A nanobody and its variants against a bacterial DUF177 domain-containing protein

The target is a bacterial DUF177 domain-containing protein, or one domain of it: MKAYRLDLNDVVQHPGRRVEYPIEIWLEREEAPPLAEPVQGVLIAESGGRILRIAGEFRTVVWLECGRCLTFYRLPIEFRIQEEFPLVGTPAGLNPQGYAEVEDRDSFPVFEGNGLYADELLRQYVILNLPIAPVCQPECKGLCPRCGKNLNEGSCSCPPRAGHPAFEALARVWYGENDDEHNGR

The starting design is a nanobody of 121 residues: QVQLVETGGGLVQPGGSLRLSCTASGFTIREHAMHWVRQAPGKGLEWLSGIVGYSPYTMYADSVKGRFTISRDNAKNTLYLQMNSLQPDDTAVYFCAKDSSMGPHISFDYWGQGTQVTVSS

Modelled complex:
């Protein structure tokens, strides 16, 4: 799988330098959410000498499966990145014999030296911005629990849920027009 | 002048296989989500499968998952549907369709004339 690596060494070695990287990439990693559009935005990198800041606003559209009716649908997402990475060493722009390097963290490993894997960073942010319980629409009716029919497409003819066998006879007497289940009386 | 042309349908015995092709012109299929749908006699359209992105990502309806495989050849601008373990209830006209990219729900802005698949002993 091909990574999308940005060489940030110039920014890291020159505190106060700010560089903008236009981003328009497909996330091709196996764990990536299925995108309907590339991730788009501008990634901004700036070093203060001890901290490298990575920031930007990004948008994409993801394909999701509805958790209620199981249809596939598209969801636009937008997110903001604001990350800070500690630097170790003295930037070469401040001391020609120095060299500064990103101290990448084990829990968020997106650097190789002073190279940023922008696709990995964006992949993690897309995942963080997915809904926990995706639904295709707020009023999604879901599936019939007995036959699996998509209730957004019409009603099904499944009988109302019944309880204990003795109460099923009583439930038939008690059903008016529309009525419900229970396991007992 | 977008055009989609399906080929590869025909008569096949139960348990058999067919490979459908869909040649696109007027747009680049790699840049859009592409789908296969079918219409059985007397029934509405049924979405079967979709393909999107550069990896690509593939999607399947439960009714065909494991039996059908969507793929594409971007150099030939052609979409494929490999259909295995065909049964009589797979009999339908099969269409390829270009995703409209509008709204959350799958919808199409262009489709072909379709190709007939008939599964019978």
């Amino acid at each position: 799988m091909k990574a999308y690596r940005l060489d940030l060494n110039d920014v890291v070695q020159h505190p106060g330098r700010r560089v903008e990287y236009p981003i328009e990439i497909w996330l091709e990693r196996e764990e990536a959410p299925p995108l309907a559009e590339p991730v788009q935005g501008v990634l901004i990198a700036e070093s203060g000498g001890r901290i490298l800041r990575i920031a930007g606003e990004f948008r994409t559209v993801v394909w999701l499966e509805c958790g209620r009716c199981l249809t596939f649908y598209r969801l636009p997402i937008e997110f903001r990145i604001q990350e800070e990475f500690p630097l170790v060493g003295t930037p070469a722009g401040l001391n020609p014999q120095g060299y500064a390097e990103v101290e990448d963290r084990d829990s968020f490993p997106v650097f190789e030296g002073n190279g940023l894997y922008a696709d990995e960073l964006l992949r993690q942010y897309v995942i963080l911005n997915l809904p926990i319980a995706p639904v295709c629409q707020p009023e999604c009716k879901g599936l019939c629990p007995r036959c699996g029919k998509n209730l957004n497409e019409g009603s099904c003819s499944c009988p109302p849920r019944a309880g204990h066998p003795a109460f099923e006879a009583l439930a038939r007497v008690w059903y008016g027009e529309n009525d419900d289940e229970h396991n007992g009386r | 002048q977008v055009q989609l042309v399906e080929t590869g349908g025909g008569l096949v015995q139960p348990g058999g296989s067919l490979r459908l092709s869909c040649t696109a012109s007027g747009f680049t299929i790699r840049e859009h989500a592409m789908h296969w749908v079918r219409q059985a006699p007397g029934k509405g359209l049924e979405w079967l499968s979709g393909i999107v992105g550069y990896s690509p990502y593939t999607m399947y309806a439960d009714s065909v998952k494991g039996r059908f495989t969507i793929s594409r050849d971007n150099a030939k601008n052609t979409l494929y549907l490999q259909m295995n373990s065909l049964q009589p209830d797979d009999t339908a006209v099969y269409f390829c369709a270009k995703d409209s990219s509008m709204g959350p729900h799958i919808s199409f802005d262009y489709w072909g004339q379709g190709t007939q698949v008939t599964v019978s002993s």

The site on the target combines the strand residues Trp63, Phe72, Tyr73 and Arg74 with the loop residues Trp26, Leu27, Glu28, Glu30, Pro34, Leu35, Ala36, Glu37 and Cys136. All structures and effects on binding described here are computed, and none is measured. Residues are numbered sequentially along each chain, without an antibody numbering scheme, and the nanobody's binding loops are called CDR1, CDR2 and CDR3.

Each candidate is made from the working design, the best so far, and compared with it. At first this is the starting design, which cannot be placed on the target with any confidence.

1. Mutating tyrosine 54 to serine, in the binder's CDR2, leaves predicted binding about the same. A large aromatic ring gives way to a small polar side chain, but neither version settles into a reliable position on the target, so there are no contacts to compare. The starting design remains the working design.

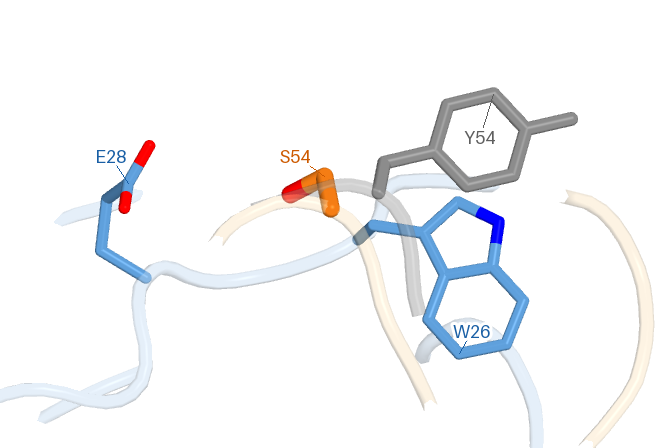
Tyrosine 54 to serine, with the old side chain in gray, the new one in orange, and target residues Trp26 and Glu28 in blue. These views use one predicted model apiece and draw its polar contacts as dashes; the text counts only contacts that most of the models share.

2. Changing isoleucine 106 to arginine, in CDR3, gives a poorer predicted binder. The mutation puts a long, positively charged side chain in place of a compact hydrophobic one. With the binding geometry uncertain both before and after, no particular contact accounts for the decline. Isoleucine stays.

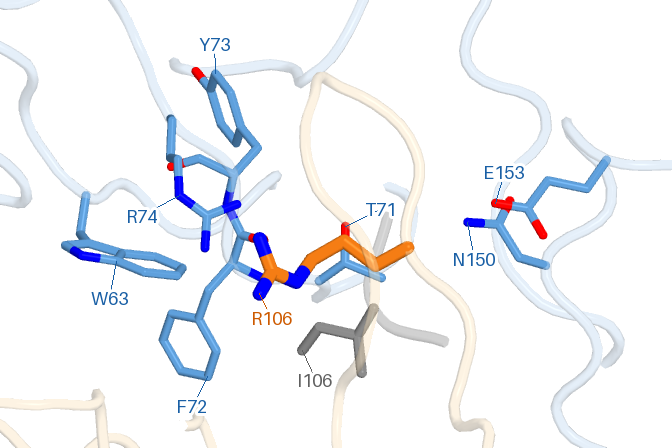
Isoleucine 106 to arginine, overlaid near target residues including Trp63, Phe72, Tyr73 and Arg74.

3. The candidate carrying alanine 33 to leucine, in CDR1, is a poorer predicted binder. Leucine keeps the position hydrophobic while adding bulk, so room may be limited here. That is only a guess from the chemistry, since neither design has a dependable placement, and the mutation is dropped.

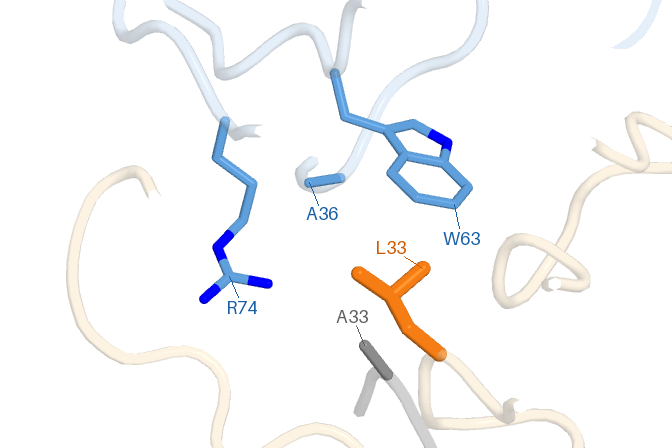
Alanine 33 to leucine, with Ala36, Trp63 and Arg74 of the target.

4. With methionine 102 to glutamate, in CDR3, the modelled interface improves greatly. The nanobody now takes up a well-defined position, in which the backbone of Glu102 forms a hydrogen bond to the target's Arg74. Because this bond comes from the main chain, it does not by itself explain the advantage of glutamate. A negative charge may suit the surroundings of the arginine, or the polar side chain may favor a loop shape that presents the backbone well. This candidate becomes the working design.

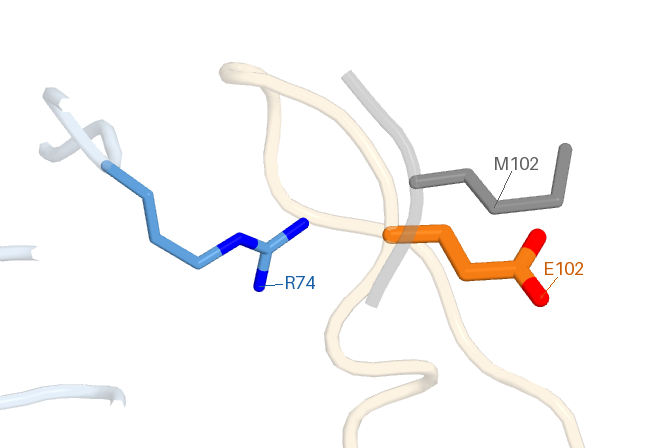
Methionine 102 to glutamate, shown with the target's Arg74.

5. Changing tyrosine 54 to valine, in CDR2, makes a far poorer predicted binder. In the working design the tyrosine rests against the target's Trp26 and Glu28, whereas with valine the nanobody has no reliable placement. A short, branched side chain probably cannot cover the surface that the ring does. Losing the ring made little difference in candidate 1, presumably because there was then no settled interface to lose.

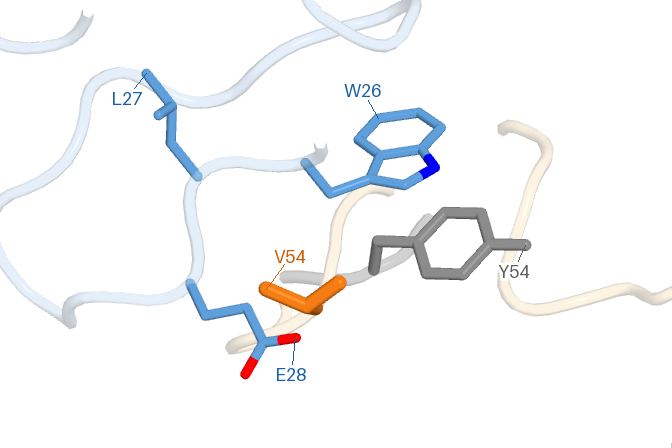
Tyrosine 54 to valine, beside target residues Trp26, Leu27 and Glu28.

6. On mutation of serine 55 to aspartate, also in CDR2, the modelled interface deteriorates sharply. Serine only grazes the target's Pro34, yet its replacement leaves the whole binding geometry uncertain. The larger side chain may fit badly or disturb the CDR2 turn, and its charge could be a further burden near the acidic target loop that carries Glu28 and Glu30. Serine is retained.

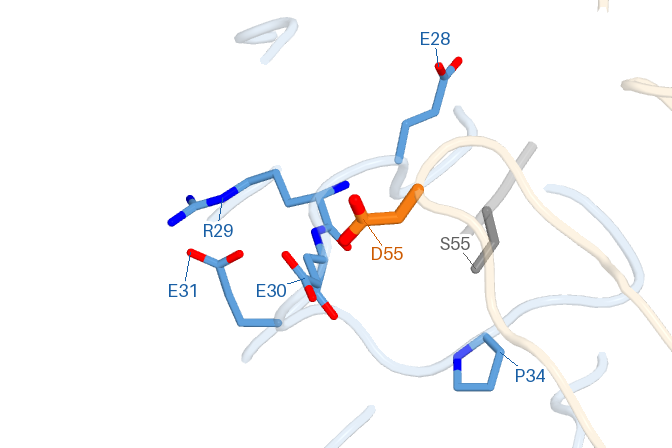
Serine 55 to aspartate, overlaid beside target residues Glu28, Arg29, Glu30, Glu31 and Pro34.

7. The candidate carrying serine 101 to asparagine, in CDR3, is a better predicted binder. Serine makes only marginal contact with the target's Arg74, while asparagine forms a hydrogen bond to the backbone of the target's Ala36. The longer amide side chain seems to reach a partner that the hydroxyl cannot, tying CDR3 to a target loop as well as to the strand. Asn101 joins Glu102 in the working design.

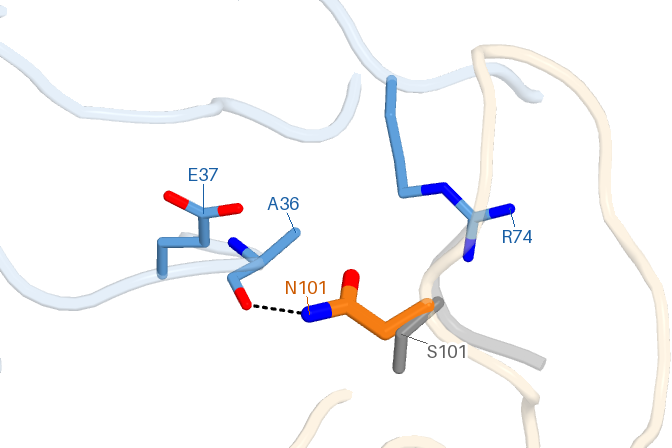
Serine 101 to asparagine, with Ala36, Glu37 and Arg74 of the target.

8. Mutating arginine 30 to asparagine, in CDR1, yields a poorer predicted binder. The arginine forms a salt bridge with the target's Glu28, and asparagine finds no lasting contact in its place. It has neither the reach nor the positive charge to pair with that carboxylate in the same way, which is the likely cause of the decline. Arg30 stays.

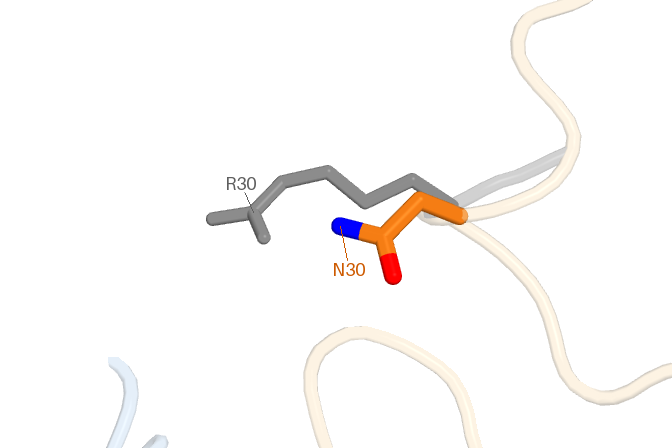
Arginine 30 to asparagine, with no target residue close enough to be drawn.

9. With histidine 105 to alanine, in CDR3, the modelled interface is essentially unchanged. Both residues form a hydrogen bond to the target's Arg74 through their backbone. Cutting the side chain down to a methyl group leaves that bond intact, which suggests that the imidazole ring contributes little. As it brings no gain, the mutation is not carried forward.

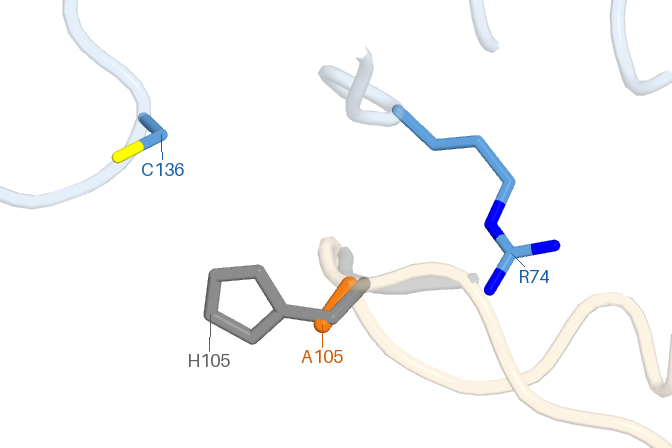
Histidine 105 to alanine, near target residues Arg74 and Cys136.

10. Changing glycine 103 to aspartate, in CDR3, produces a much poorer predicted binder. Position 103 keeps its backbone hydrogen bond to the target's Arg74, but the binder's neighbouring Glu102 loses its own. Glycine allows backbone angles that other residues adopt with difficulty, so replacing it may distort the loop around the arginine. An acidic residue near a basic one is no guarantee of a gain, and glycine is kept.

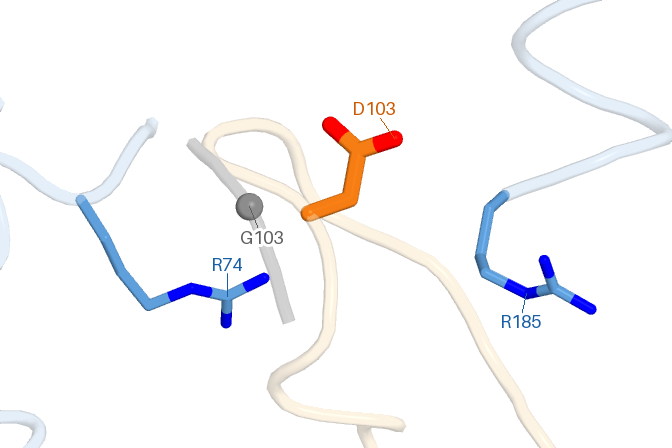
Glycine 103 to aspartate, with the target's Arg74 and Arg185.

11. The candidate carrying proline 104 to arginine, in CDR3, is about as good a predicted binder as the working design. The hydrogen bond between the main chain here and that of the target's Arg74 survives. The new side chain also lies against the target's Tyr73 and forms a hydrogen bond to the backbone of its Cys136. These additions bring no clear benefit, perhaps because they are offset by the loss of proline's rigidity and the cost of ordering a flexible side chain. The working design keeps proline.

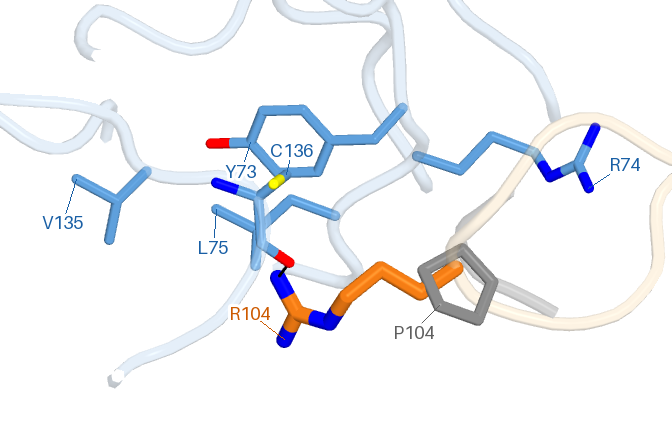
Proline 104 to arginine, among target residues Tyr73, Arg74, Leu75, Val135 and Cys136.

12. On mutation of methionine 59 to glutamine, in CDR2, the modelled interface deteriorates greatly. Methionine nestles against both Trp63 and Phe72 of the target, while glutamine keeps only the contact with Phe72. The nanobody also shifts, and its Pro56 comes away from the target's Glu30. Since the two side chains are similar in length, the likely problem is polarity: an amide suits this aromatic surface less well than a hydrophobic thioether. Methionine remains.

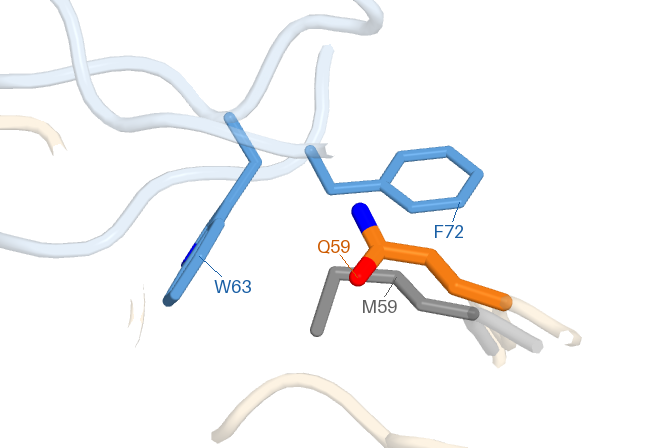
Methionine 59 to glutamine, beside Trp63 and Phe72 of the target.

13. Mutating aspartate 99 to glutamate, in CDR3, gives a far poorer predicted binder. Aspartate sits against the target's Trp63 and forms a salt bridge with its Arg74, but the glutamate variant cannot be positioned reliably. The charge is the same and the side chain is just one methylene group longer, so the carboxylate appears to need precise placement. The mutation is set aside.

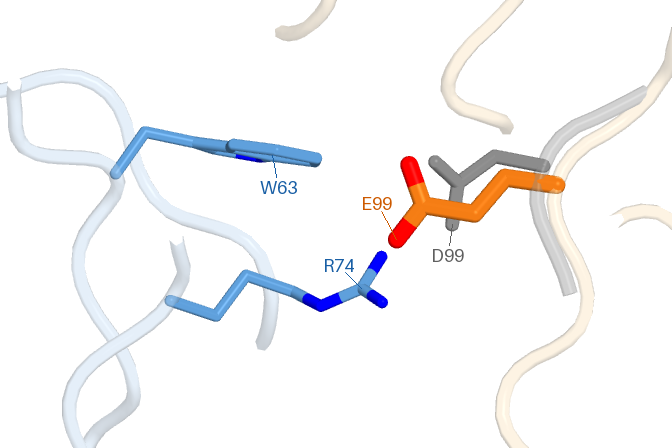
Aspartate 99 to glutamate, overlaid near the target's Trp63 and Arg74.

14. With serine 55 to asparagine, in CDR2, the modelled interface deteriorates severely. In place of serine's light touch on the target's Pro34, asparagine forms hydrogen bonds to the target backbone at Glu28 and Arg29. The nanobody moves, and its Asn101 gains a hydrogen bond to the target's Glu37. However, the binder's Arg30 loses its salt bridge with Glu28, and its Val52 and Pro56 part from the target's Pro34 and Glu30, respectively. The new bonds apparently fail to repay those losses. Since neutral asparagine and charged aspartate both fare badly, size or loop geometry is a likelier common cause than charge. Ser55 stays.

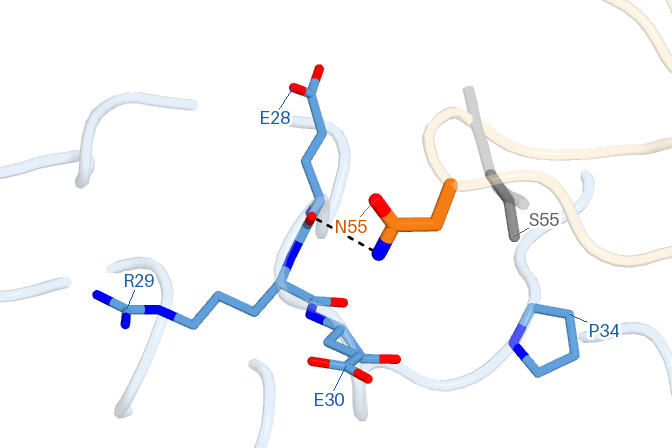
Serine 55 to asparagine, with target residues Glu28, Arg29, Glu30 and Pro34.

15. Changing histidine 105 to arginine, in CDR3, makes no appreciable difference to predicted binding. The backbone hydrogen bond to the target's Arg74 persists, as it does with alanine. That a small side chain and a long, charged one both serve supports the view that this position acts through its main chain. Histidine remains in the working design.

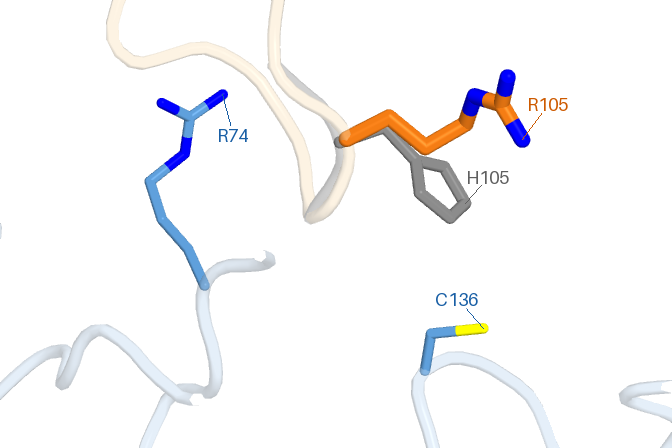
Histidine 105 to arginine, near Arg74 and Cys136 of the target.

16. The candidate carrying isoleucine 106 to glutamate, in CDR3, is a much poorer predicted binder. Isoleucine presses against the target's Trp63, and with glutamate the complex no longer has a well-defined arrangement. Burying a carboxylate against the indole ring would probably cost hydration while giving up hydrophobic contact. Together with the arginine of candidate 2, this suggests that neither charge suits the position, and isoleucine is kept.

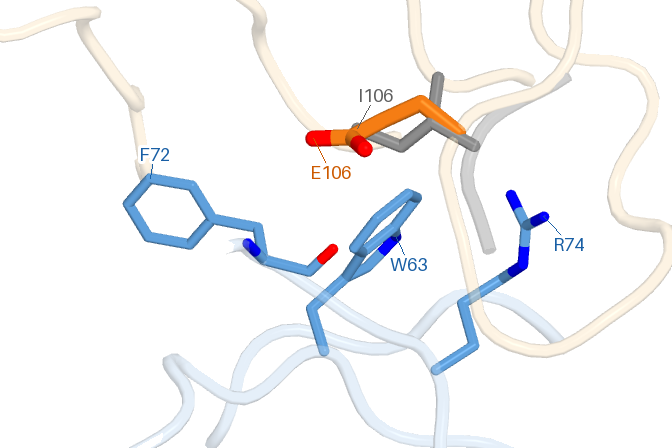
Isoleucine 106 to glutamate, overlaid beside target residues Trp63, Phe72 and Arg74.

17. On mutation of glycine 103 to proline, in CDR3, the modelled interface deteriorates. Glycine's backbone hydrogen bond to the target's Arg74 gives way to packing against Val61, Arg74 and Pro76 of the target. The nanobody shifts, bringing its Ile106 against the target's Phe72. Proline restricts the backbone and, like aspartate, may upset the way the loop meets the arginine, although the added packing could explain why the penalty is smaller. Glycine is retained.

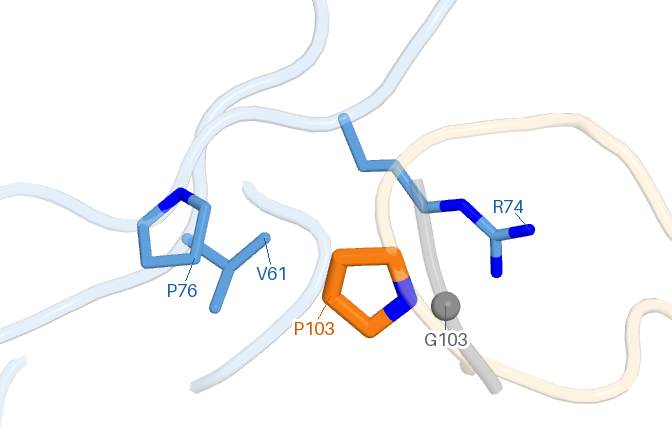
Glycine 103 to proline, with the target's Val61, Arg74 and Pro76.

The best design of the series carries methionine 102 to glutamate and serine 101 to asparagine. It is a far better predicted binder than the starting design, and its interface is modelled with confidence.

Its sequence is: QVQLVETGGGLVQPGGSLRLSCTASGFTIREHAMHWVRQAPGKGLEWLSGIVGYSPYTMYADSVKGRFTISRDNAKNTLYLQMNSLQPDDTAVYFCAKDSNEGPHISFDYWGQGTQVTVSS

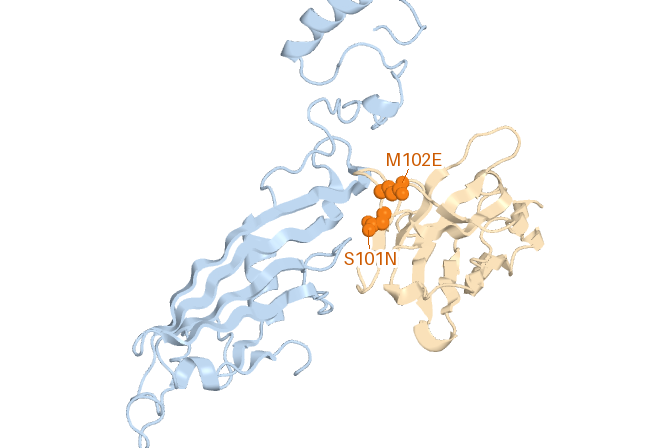
The whole final complex, with the target in pale blue, the binder in pale orange, and the side chains that differ from the start, Asn101 and Glu102, as orange spheres.

The predictions favor a binder whose CDR3 fits closely around the target's Arg74. The binder's Asp99 supplies the salt bridge, for which the longer glutamate is no substitute, and residues 102 to 105 supply backbone hydrogen bonds. Within that stretch, glutamate is strongly preferred to methionine at 102, and glycine is preferred to both replacements tried at 103. Position 104 accepts arginine, and 105 accepts alanine or arginine, with little effect. Asparagine at 101 extends the interface to the backbone of the target's Ala36.

They also favor hydrophobic cover for the target's Trp63, Phe72 and Pro34. The binder's Met59 and Ile106 do better than the polar or charged replacements tried, and the small Ala33 does better than leucine, though that comparison comes only from the starting design. Val52, Tyr57 and the framework residue Trp47 complete this surface in the model, but no candidate tests them.

Along the target's acidic loop, the favored binder residues are a long, positive Arg30 to pair with Glu28, an aromatic Tyr54 to lie against Trp26 and Glu28, and a small Ser55 beside Pro56, which rests on the target's Glu30. The predictions argue against enlarging position 55, bringing polar or charged groups to positions 59 and 106, and gaining new contacts at the price of shifting the nanobody away from those it already makes.